Q: The target is a thioredoxin family protein from Fulvivirga, and the binder is a nanobody.

Target sequence: MSKFQELINGNKPVLVDFFSSIAGSGRSRDPLLNELKTEMGEKARIVRVNVDNNKHAAFTYGVNGVPTFILFKSGQVQWKHFGKTAKDEVSAILNQFV

Starting nanobody: QVQLVESGGGSVQAGGSLRLSCAASGVTGPIYRMGWFRQAPGKQREFVAAIRVSDGATYYADSVKGRFTITRDNAKNTMYLQMDSLKPEDTAVYYCNAEIYVRKGEVRVYWGQGTQVTVSS

Modelled complex:
């Protein structure tokens, strides 16, 4: 089982922030993700994946550009958001899967 | 309500072929991507193939590349998986999915109930 597969197959919903160091500031979403981590606590896992080093996952899950959020539950894609989004929109979808 | 229905599964001998279909109904927005996943007993669901609707670009897992072909009928919201040179390792329940826009930049994912493929040596 790959490291990515281990990540998404846990017992919690997993929000993956796909970013790129080459395509600009890869940490521009850190404040949003920190707020989400504080709000969700142990109910969800929130992680960042650099597409430059994870092209197989990016292709497998249809990441065509960055930033992209993908929400997984039990290893299955449930939701995607391309481009900028507000914390409250991400919180709302995460809470549907906790 | 969006529904995805797989069909075409069955039992074949190793080296044989099957063609799976996935029909989408109740679709209320543009489809971004459709795909096939599979799950063997005691294993995690794994990616098989996908097709992006806008340009027809296809993606394949390494384990099936060259043996499986994904296609789509634009007029019917139906996707197909042609599976050739089947091996016992391809035995699994095959699930289709569709990624459907609910608004700009936002996609919800719908899954079918699965169809069994069994490949005997």
């Amino acid at each position: 089982m790959s490291k990515f597969q281990e990540l998404i197959n846990g017992n919690k919903p997993v929000l993956v922030d796909f970013f790129s160091s080459i395509a600009g500031s890869g940490r521009s979403r850190d404040p949003l993700l920190n707020e989400l981590k504080t709000e969700m606590g142990e109910k969800a896992r929130i992680v960042r994946v650099n597409v430059d080093n994870n092209k197989h996952a990016a292709f497998t899950y249809g990441v065509n550009g960055v930033p992209t959020f993908i929400l997984f539950k039990s290893g299955q894609v449930q939701w995607k958001h391309f481009g900028k989004t507000a914390k409250d929109e991400v919180s709302a979808i995460l809470n549907q899967f906790v | 309500q969006v529904q995805l229905v797989e069909s075409g599964g069955g039992s074949v001998q190793a080296g044989g072929s099957l063609r799976l279909s996935c029909a989408a109904s109740g679709v209320t927005g543009p489809i971004y991507r459709m795909g096939w996943f599979r799950q063997a007993p005691g294993k995690q669901r794994e990616f098989v193939a996908a097709i992006r609707v806008s340009d027809g670009a296809t993606y394949y897992a390494d384990s099936v590349k060259g043996r499986f072909t994904i296609t789509r009928d634009n007029a019917k919201n139906t996707m197909y998986l042609q599976m050739d040179s089947l091996k016992p390792e391809d035995t699994a329940v095959y699930y289709c999915n569709a990624e459907i826009y609910v608004r700009k930049g936002e996609v919800r994912v719908y899954w079918g109930q699965g169809t069994q493929v069994t490949v005997s040596s």

How does this design sit on the target?

A: Its CDR3 loop runs along a target strand. Numbered sequentially rather than by an antibody scheme, binder Gly105, Val107 and Val109 form backbone hydrogen bonds with target Phe82, Lys80 and Gln78, respectively. CDR1 and CDR2 meet the target from Phe59 to Asn64, and the framework reaches its N-terminus and Gln76. Every structure here, like every gain, loss or unchanged result, is a computational estimate rather than a measurement.

Q: The first candidate carries p.Val107Gly, removing a side chain that rests against target Lys80. What happens?

A: It gives a large predicted loss against the parent, meaning the best design so far. Glycine keeps the backbone bond but loses the packing, and binder Tyr32 lets go of the target. Backbone pairing alone seems insufficient here.

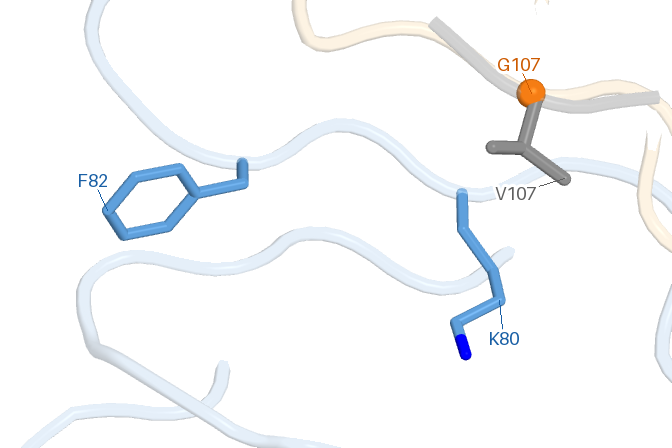
The p.Val107Gly site with target Lys80 and Phe82, showing the old residue in gray, the new in orange and the target in blue. These views use one predicted model apiece and draw its polar contacts as dashes; the text goes by what most predictions agree on, which may be fewer bonds.

Q: What about p.Gly105Asn, where glycine pairs with the backbone of target Phe82?

A: This candidate outperforms the parent in silico and replaces it. Asparagine preserves the pairing and also lies against Phe82, which may account for the gain.

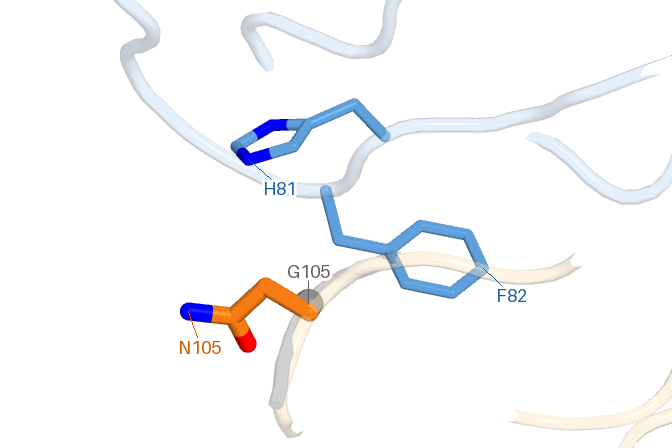
Mutation p.Gly105Asn beside target His81 and Phe82.

Q: Binder Val109 touches target Val77 and Gln78. How does p.Val109His fare?

A: It scores far below the parent. No reliable pose emerges, so a poor fit of the larger, polar ring is only a guess.

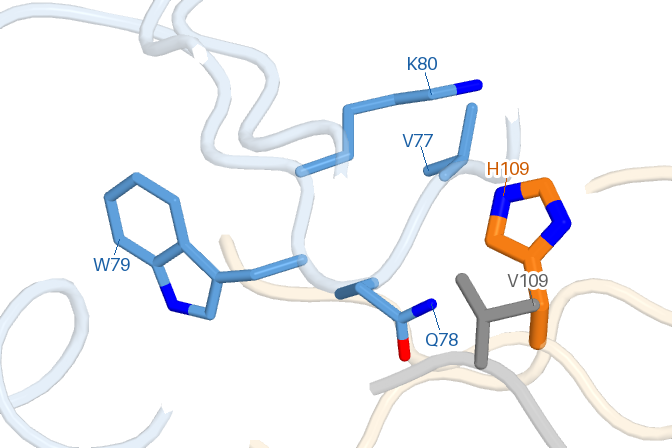
Mutation p.Val109His with target Val77 through Lys80.

Q: In CDR1, Arg33 hydrogen-bonds to the backbone of target Thr60 and Tyr61, despite the like charge of target Lys80 nearby. What does p.Arg33Phe do?

A: The predicted loss is large. Phenylalanine only grazes target Asn64, and binder Arg52 and Tyr101 lose contacts too. The arginine's hydrogen bonds, which this ring cannot supply, probably outweigh any repulsion.

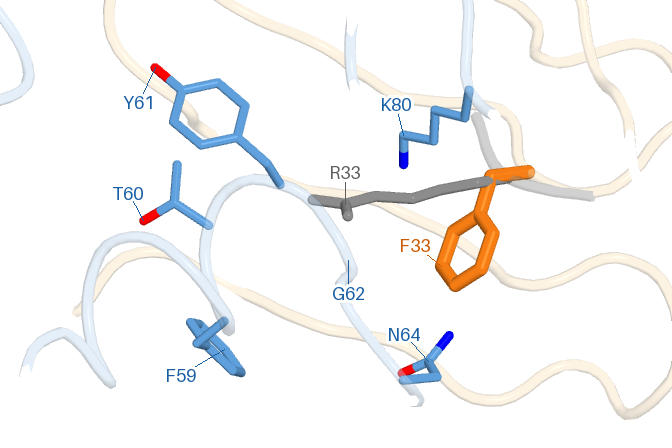
Mutation p.Arg33Phe near target Thr60, Tyr61, Asn64 and Lys80.

Q: And p.Glu106Asp? This CDR3 glutamate lies against target Trp79 and His81, hydrogen-bonds to the former, and sits near target Glu89.

A: It underperforms in silico. Aspartate hydrogen-bonds to His81 and is no longer close to Glu89, but gives up Trp79. The shorter acid may sacrifice contact for too little in return.

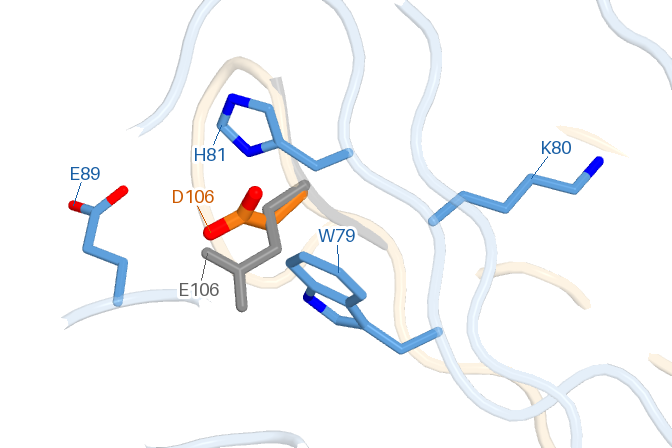
Mutation p.Glu106Asp among target Trp79, His81 and Glu89.

Q: In the parent, Val107 touches both Lys80 and Phe82 of the target. What comes of p.Val107Thr?

A: A large predicted loss. Threonine retains the backbone bond but neither packing contact. Since its shape resembles valine's, the site appears to favor nonpolar character.

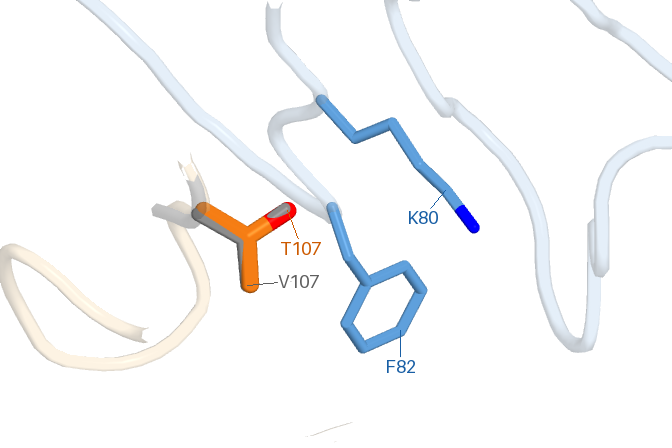
Mutation p.Val107Thr beside target Lys80 and Phe82.

Q: Glu99 in CDR3 leans on target Lys80 and forms a salt bridge with it. How does p.Glu99Ser compare?

A: It scores far below the parent. Serine hardly reaches the lysine, and binder Tyr101 and Val107 come away from target Phe82. The salt bridge may help position the wider loop.

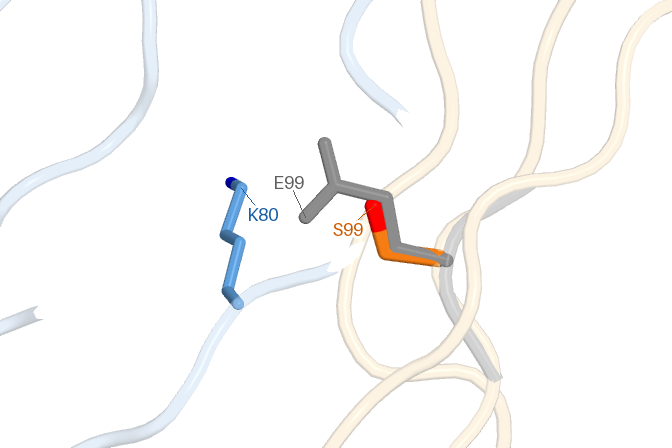
Mutation p.Glu99Ser facing target Lys80.

Q: What if p.Glu99Val replaces that same partner of target Lys80?

A: The candidate underperforms heavily in silico. Its pose is too uncertain to read contacts from, but valine, like serine, lacks the charge and reach that seem to matter here.

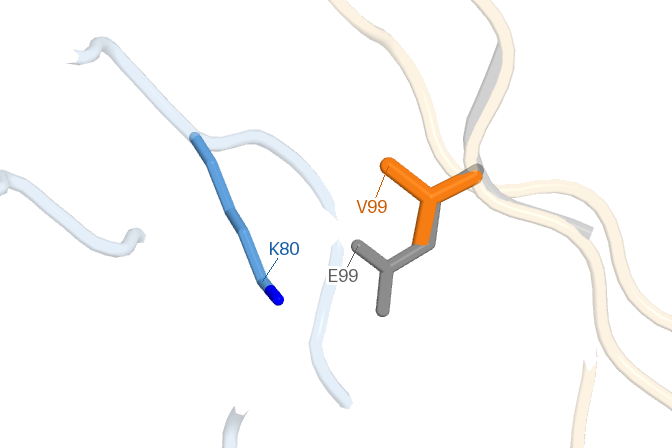
Mutation p.Glu99Val laid onto the parent's pose, with target Lys80.

Q: Binder Val109 contacts target Val77 and pairs with the backbone of Gln78. What follows from p.Val109Leu?

A: The result is a large predicted loss. Leucine still touches Val77, but the Gln78 pairing disappears, as does the bond from binder Trp111 to Val77. Valine's compact, strand-favoring shape may keep the backbones aligned.

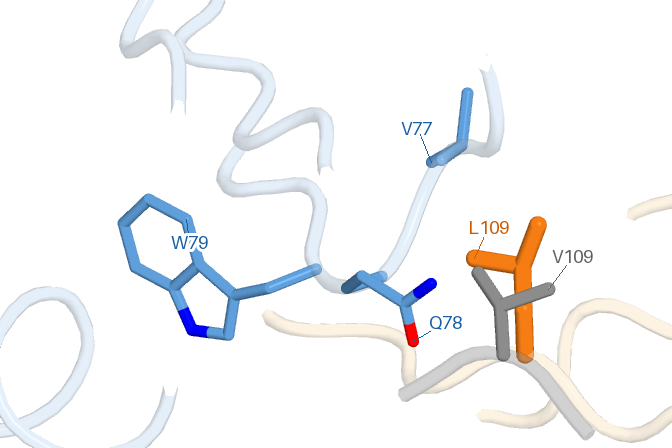
Mutation p.Val109Leu alongside target Val77, Gln78 and Trp79.

Q: And p.Val109Tyr, at the same spot against target Val77 and Gln78?

A: It scores far below the parent. Tyrosine spreads across target Val77 through Lys80 and hydrogen-bonds to the lysine, yet the backbone bond to Gln78 is gone. Extra side-chain contact apparently cannot replace strand pairing.

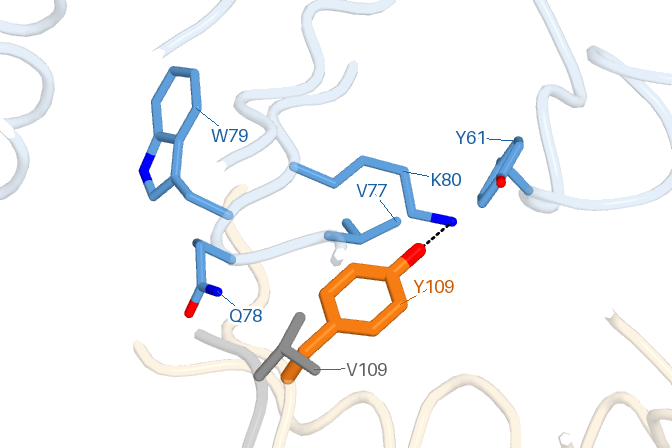
Mutation p.Val109Tyr with target Tyr61 and Val77 through Lys80.

Q: Tyr101 in CDR3 rests on target Phe82. Where does p.Tyr101Asp land?

A: Far below the parent in silico. Aspartate finds no lasting contact, and binder Val107 also loses Phe82. A short, charged group is probably a poor substitute for a ring against this aromatic surface.

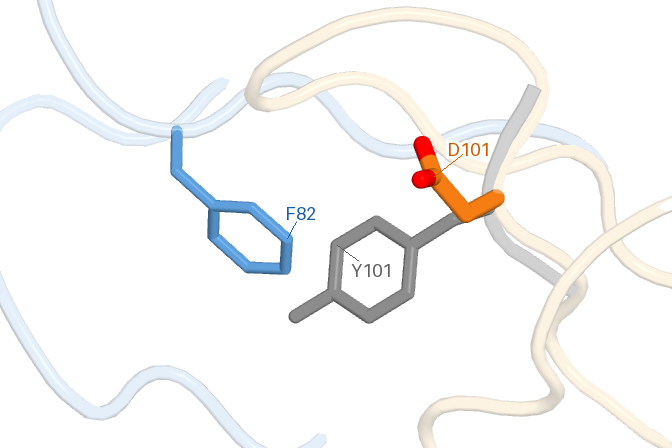
Mutation p.Tyr101Asp near target Phe82.

Q: With p.Glu106Ala, the binder drops the glutamate that touches target Trp79 and His81 near Glu89. What is the effect?

A: A predicted gain, making this the parent, with Asn105 retained. Alanine only brushes the target, and Asn105 loses its packing against target Phe82. However, binder Arg103 gains a salt bridge to target Glu89, and binder Arg108 a hydrogen bond to target Gln96. Removing both charge and bulk may allow these pairings, whereas aspartate stays acidic.

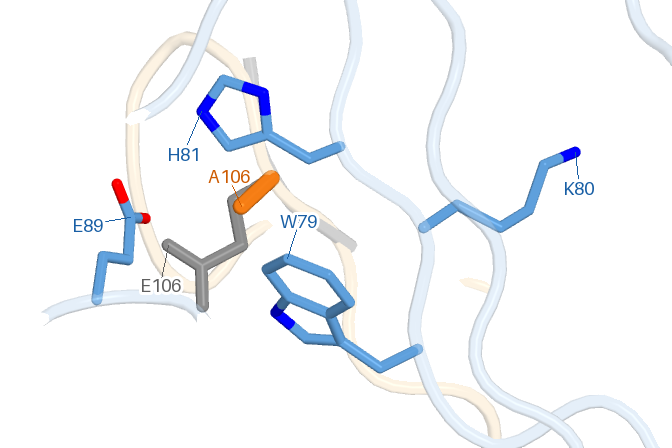
Mutation p.Glu106Ala among target Trp79, His81 and Glu89.

Q: On this parent, how does p.Val107Arg do, replacing the valine against target Lys80 and Phe82?

A: It underperforms in silico. The backbone bond survives, but arginine brings a positive charge close to Lys80. As with glycine and threonine, the nonpolar packing is lost, which is the likely common cause.

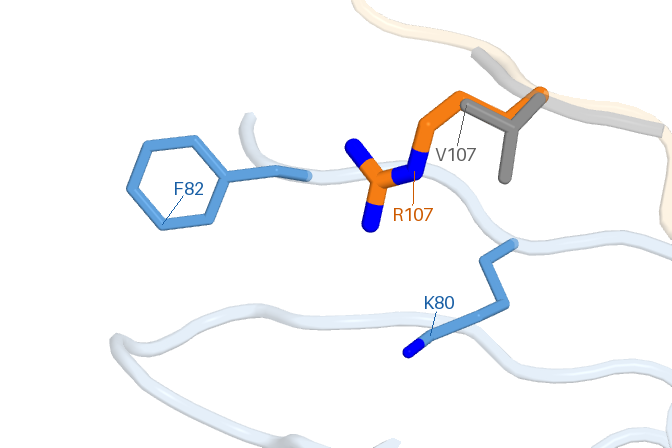
Mutation p.Val107Arg beside target Lys80 and Phe82.

Q: Binder Ala106 lightly skims target Trp79 through Phe82, plus Glu89. What about p.Ala106His?

A: That brings a large predicted loss, even though histidine touches and hydrogen-bonds to both Trp79 and Glu89. Binder Arg108 loses its bond to target Gln96, so bulk may disturb the loop, but the contacts do not explain the size of the drop.

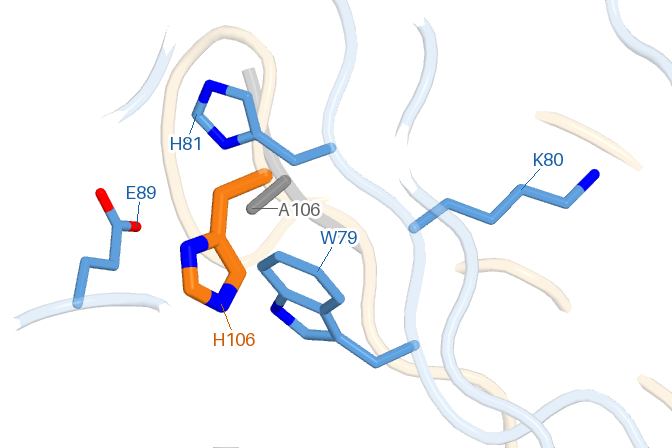
Mutation p.Ala106His among target Trp79, His81 and Glu89.

Q: Tyr32 in CDR1 now contacts just target Phe82. How does p.Tyr32Asp turn out?

A: It scores about level with the parent and is not kept. Aspartate scarcely meets Phe82, suggesting that this tyrosine's packing matters less than that of binder Tyr101.

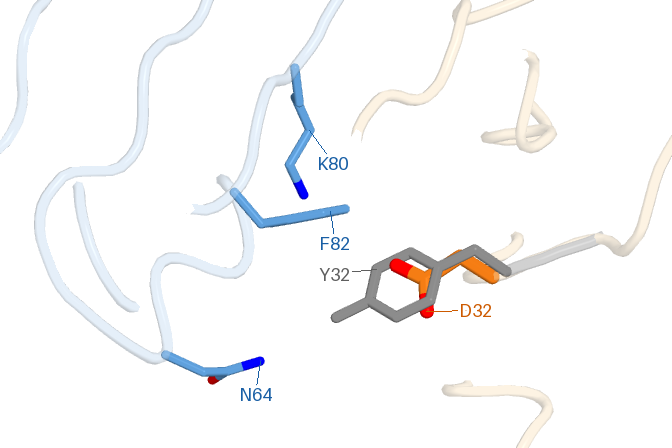
Mutation p.Tyr32Asp near target Asn64, Lys80 and Phe82.

Q: Lys104 in CDR3 has no stable contact with the target. What does p.Lys104Pro change?

A: The prediction is essentially unchanged, and the parent stays. Proline makes no lasting contact either, which probably explains the tolerance.

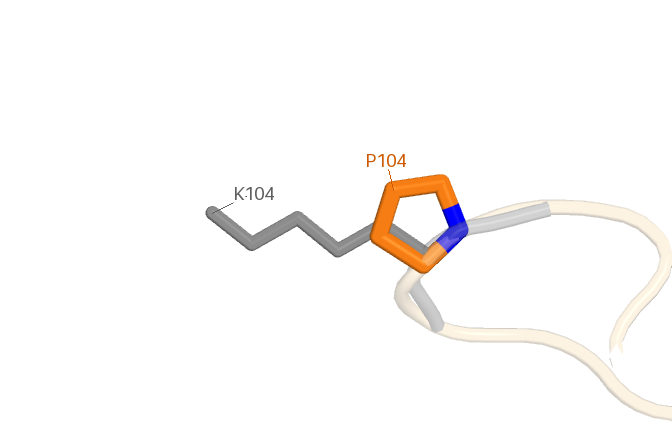
Mutation p.Lys104Pro, with no target residue close enough to draw.

Q: What about p.Tyr32His, swapping the ring that lies against target Phe82?

A: It scores above the parent and is carried forward with Asn105 and Ala106. Histidine rests on Phe82 as tyrosine does. The smaller ring might fit more easily, but the contacts leave the gain unexplained.

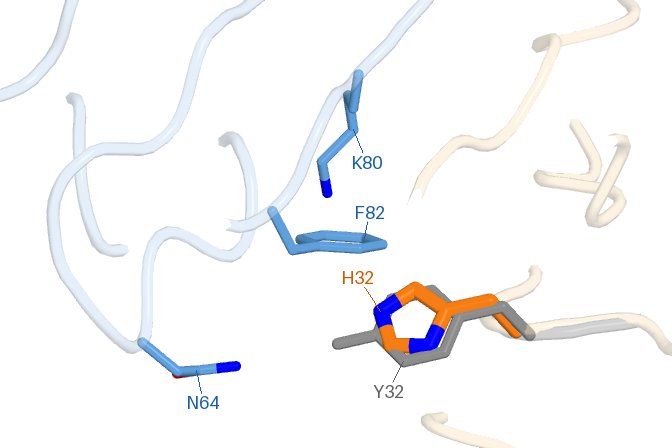
Mutation p.Tyr32His near target Asn64, Lys80 and Phe82.

Q: Binder Val109 still touches target Val77 and pairs with Gln78. How does p.Val109Pro fare?

A: It underperforms by a wide margin in silico. Proline touches both residues but has no backbone NH to donate, and the pairing vanishes. Binder Gln44 and Arg45 also lose hydrogen bonds. As with leucine and tyrosine, broken strand pairing is the likely cause.

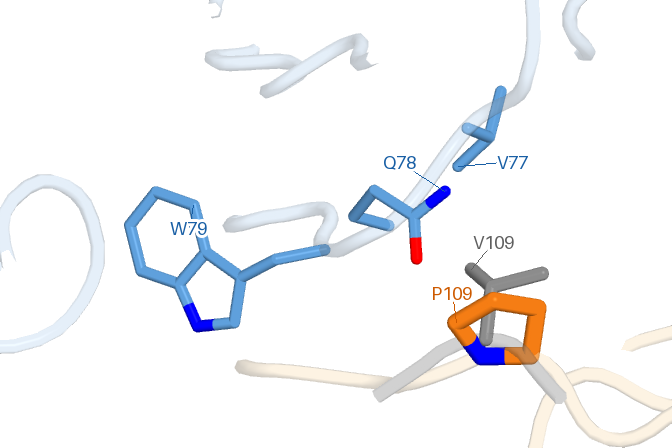
Mutation p.Val109Pro alongside target Val77, Gln78 and Trp79.

Q: In CDR2, binder Tyr59 sits against target Phe59. What happens with p.Tyr59Trp?

A: It is roughly neutral in silico, so tyrosine stays. Tryptophan keeps that contact, although binder Tyr101 slips off target Phe82. Either aromatic side chain seems acceptable here.

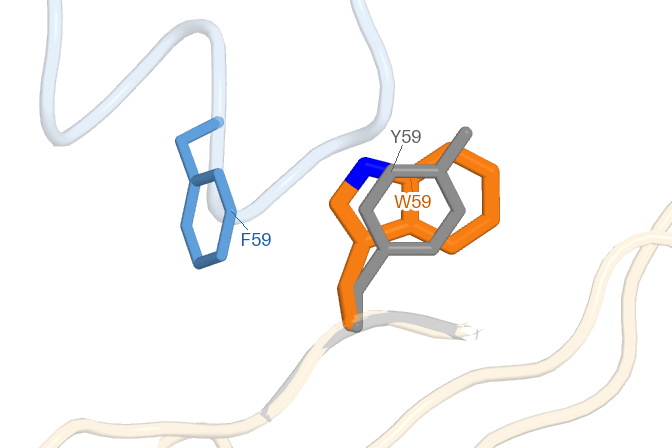
Mutation p.Tyr59Trp facing target Phe59.

Q: Which design comes out best overall?

A: The one carrying p.Tyr32His/p.Gly105Asn/p.Glu106Ala. It scores far above the starting design, and its interface is predicted with confidence.

Final nanobody: QVQLVESGGGSVQAGGSLRLSCAASGVTGPIHRMGWFRQAPGKQREFVAAIRVSDGATYYADSVKGRFTITRDNAKNTMYLQMDSLKPEDTAVYYCNAEIYVRKNAVRVYWGQGTQVTVSS

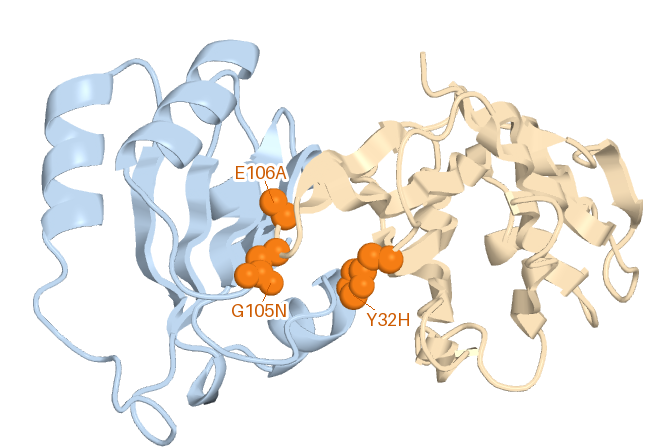
The final complex, with the target in pale blue, the binder in pale orange and the side chains that differ from the start as orange spheres.

Q: What does this target want from a binder?

A: The predictions favor a CDR3 strand whose positions 105, 107 and 109 pair with the backbone of target Phe82, Lys80 and Gln78. Compact, nonpolar valine is preferred at both 107 and 109, and asparagine over glycine at 105. Around that strand, they favor binder Glu99 for its salt bridge to target Lys80, binder Arg33 for its bonds to the target backbone at Thr60 and Tyr61, and binder Tyr101 against target Phe82.

A small, neutral residue is favored at binder position 106, where alanine comes with new polar contacts from the neighboring arginines. Histidine is preferred at binder position 32, while 59 and 104 each tolerate the one alternative tried. The predictions argue against bulky residues or proline at 109, glycine or polar groups at 107, acids or histidine at 106, and giving up the side chains at 33, 99 or 101. Added contacts alone are no reason to expect tighter binding, especially when they cost the backbone pairing.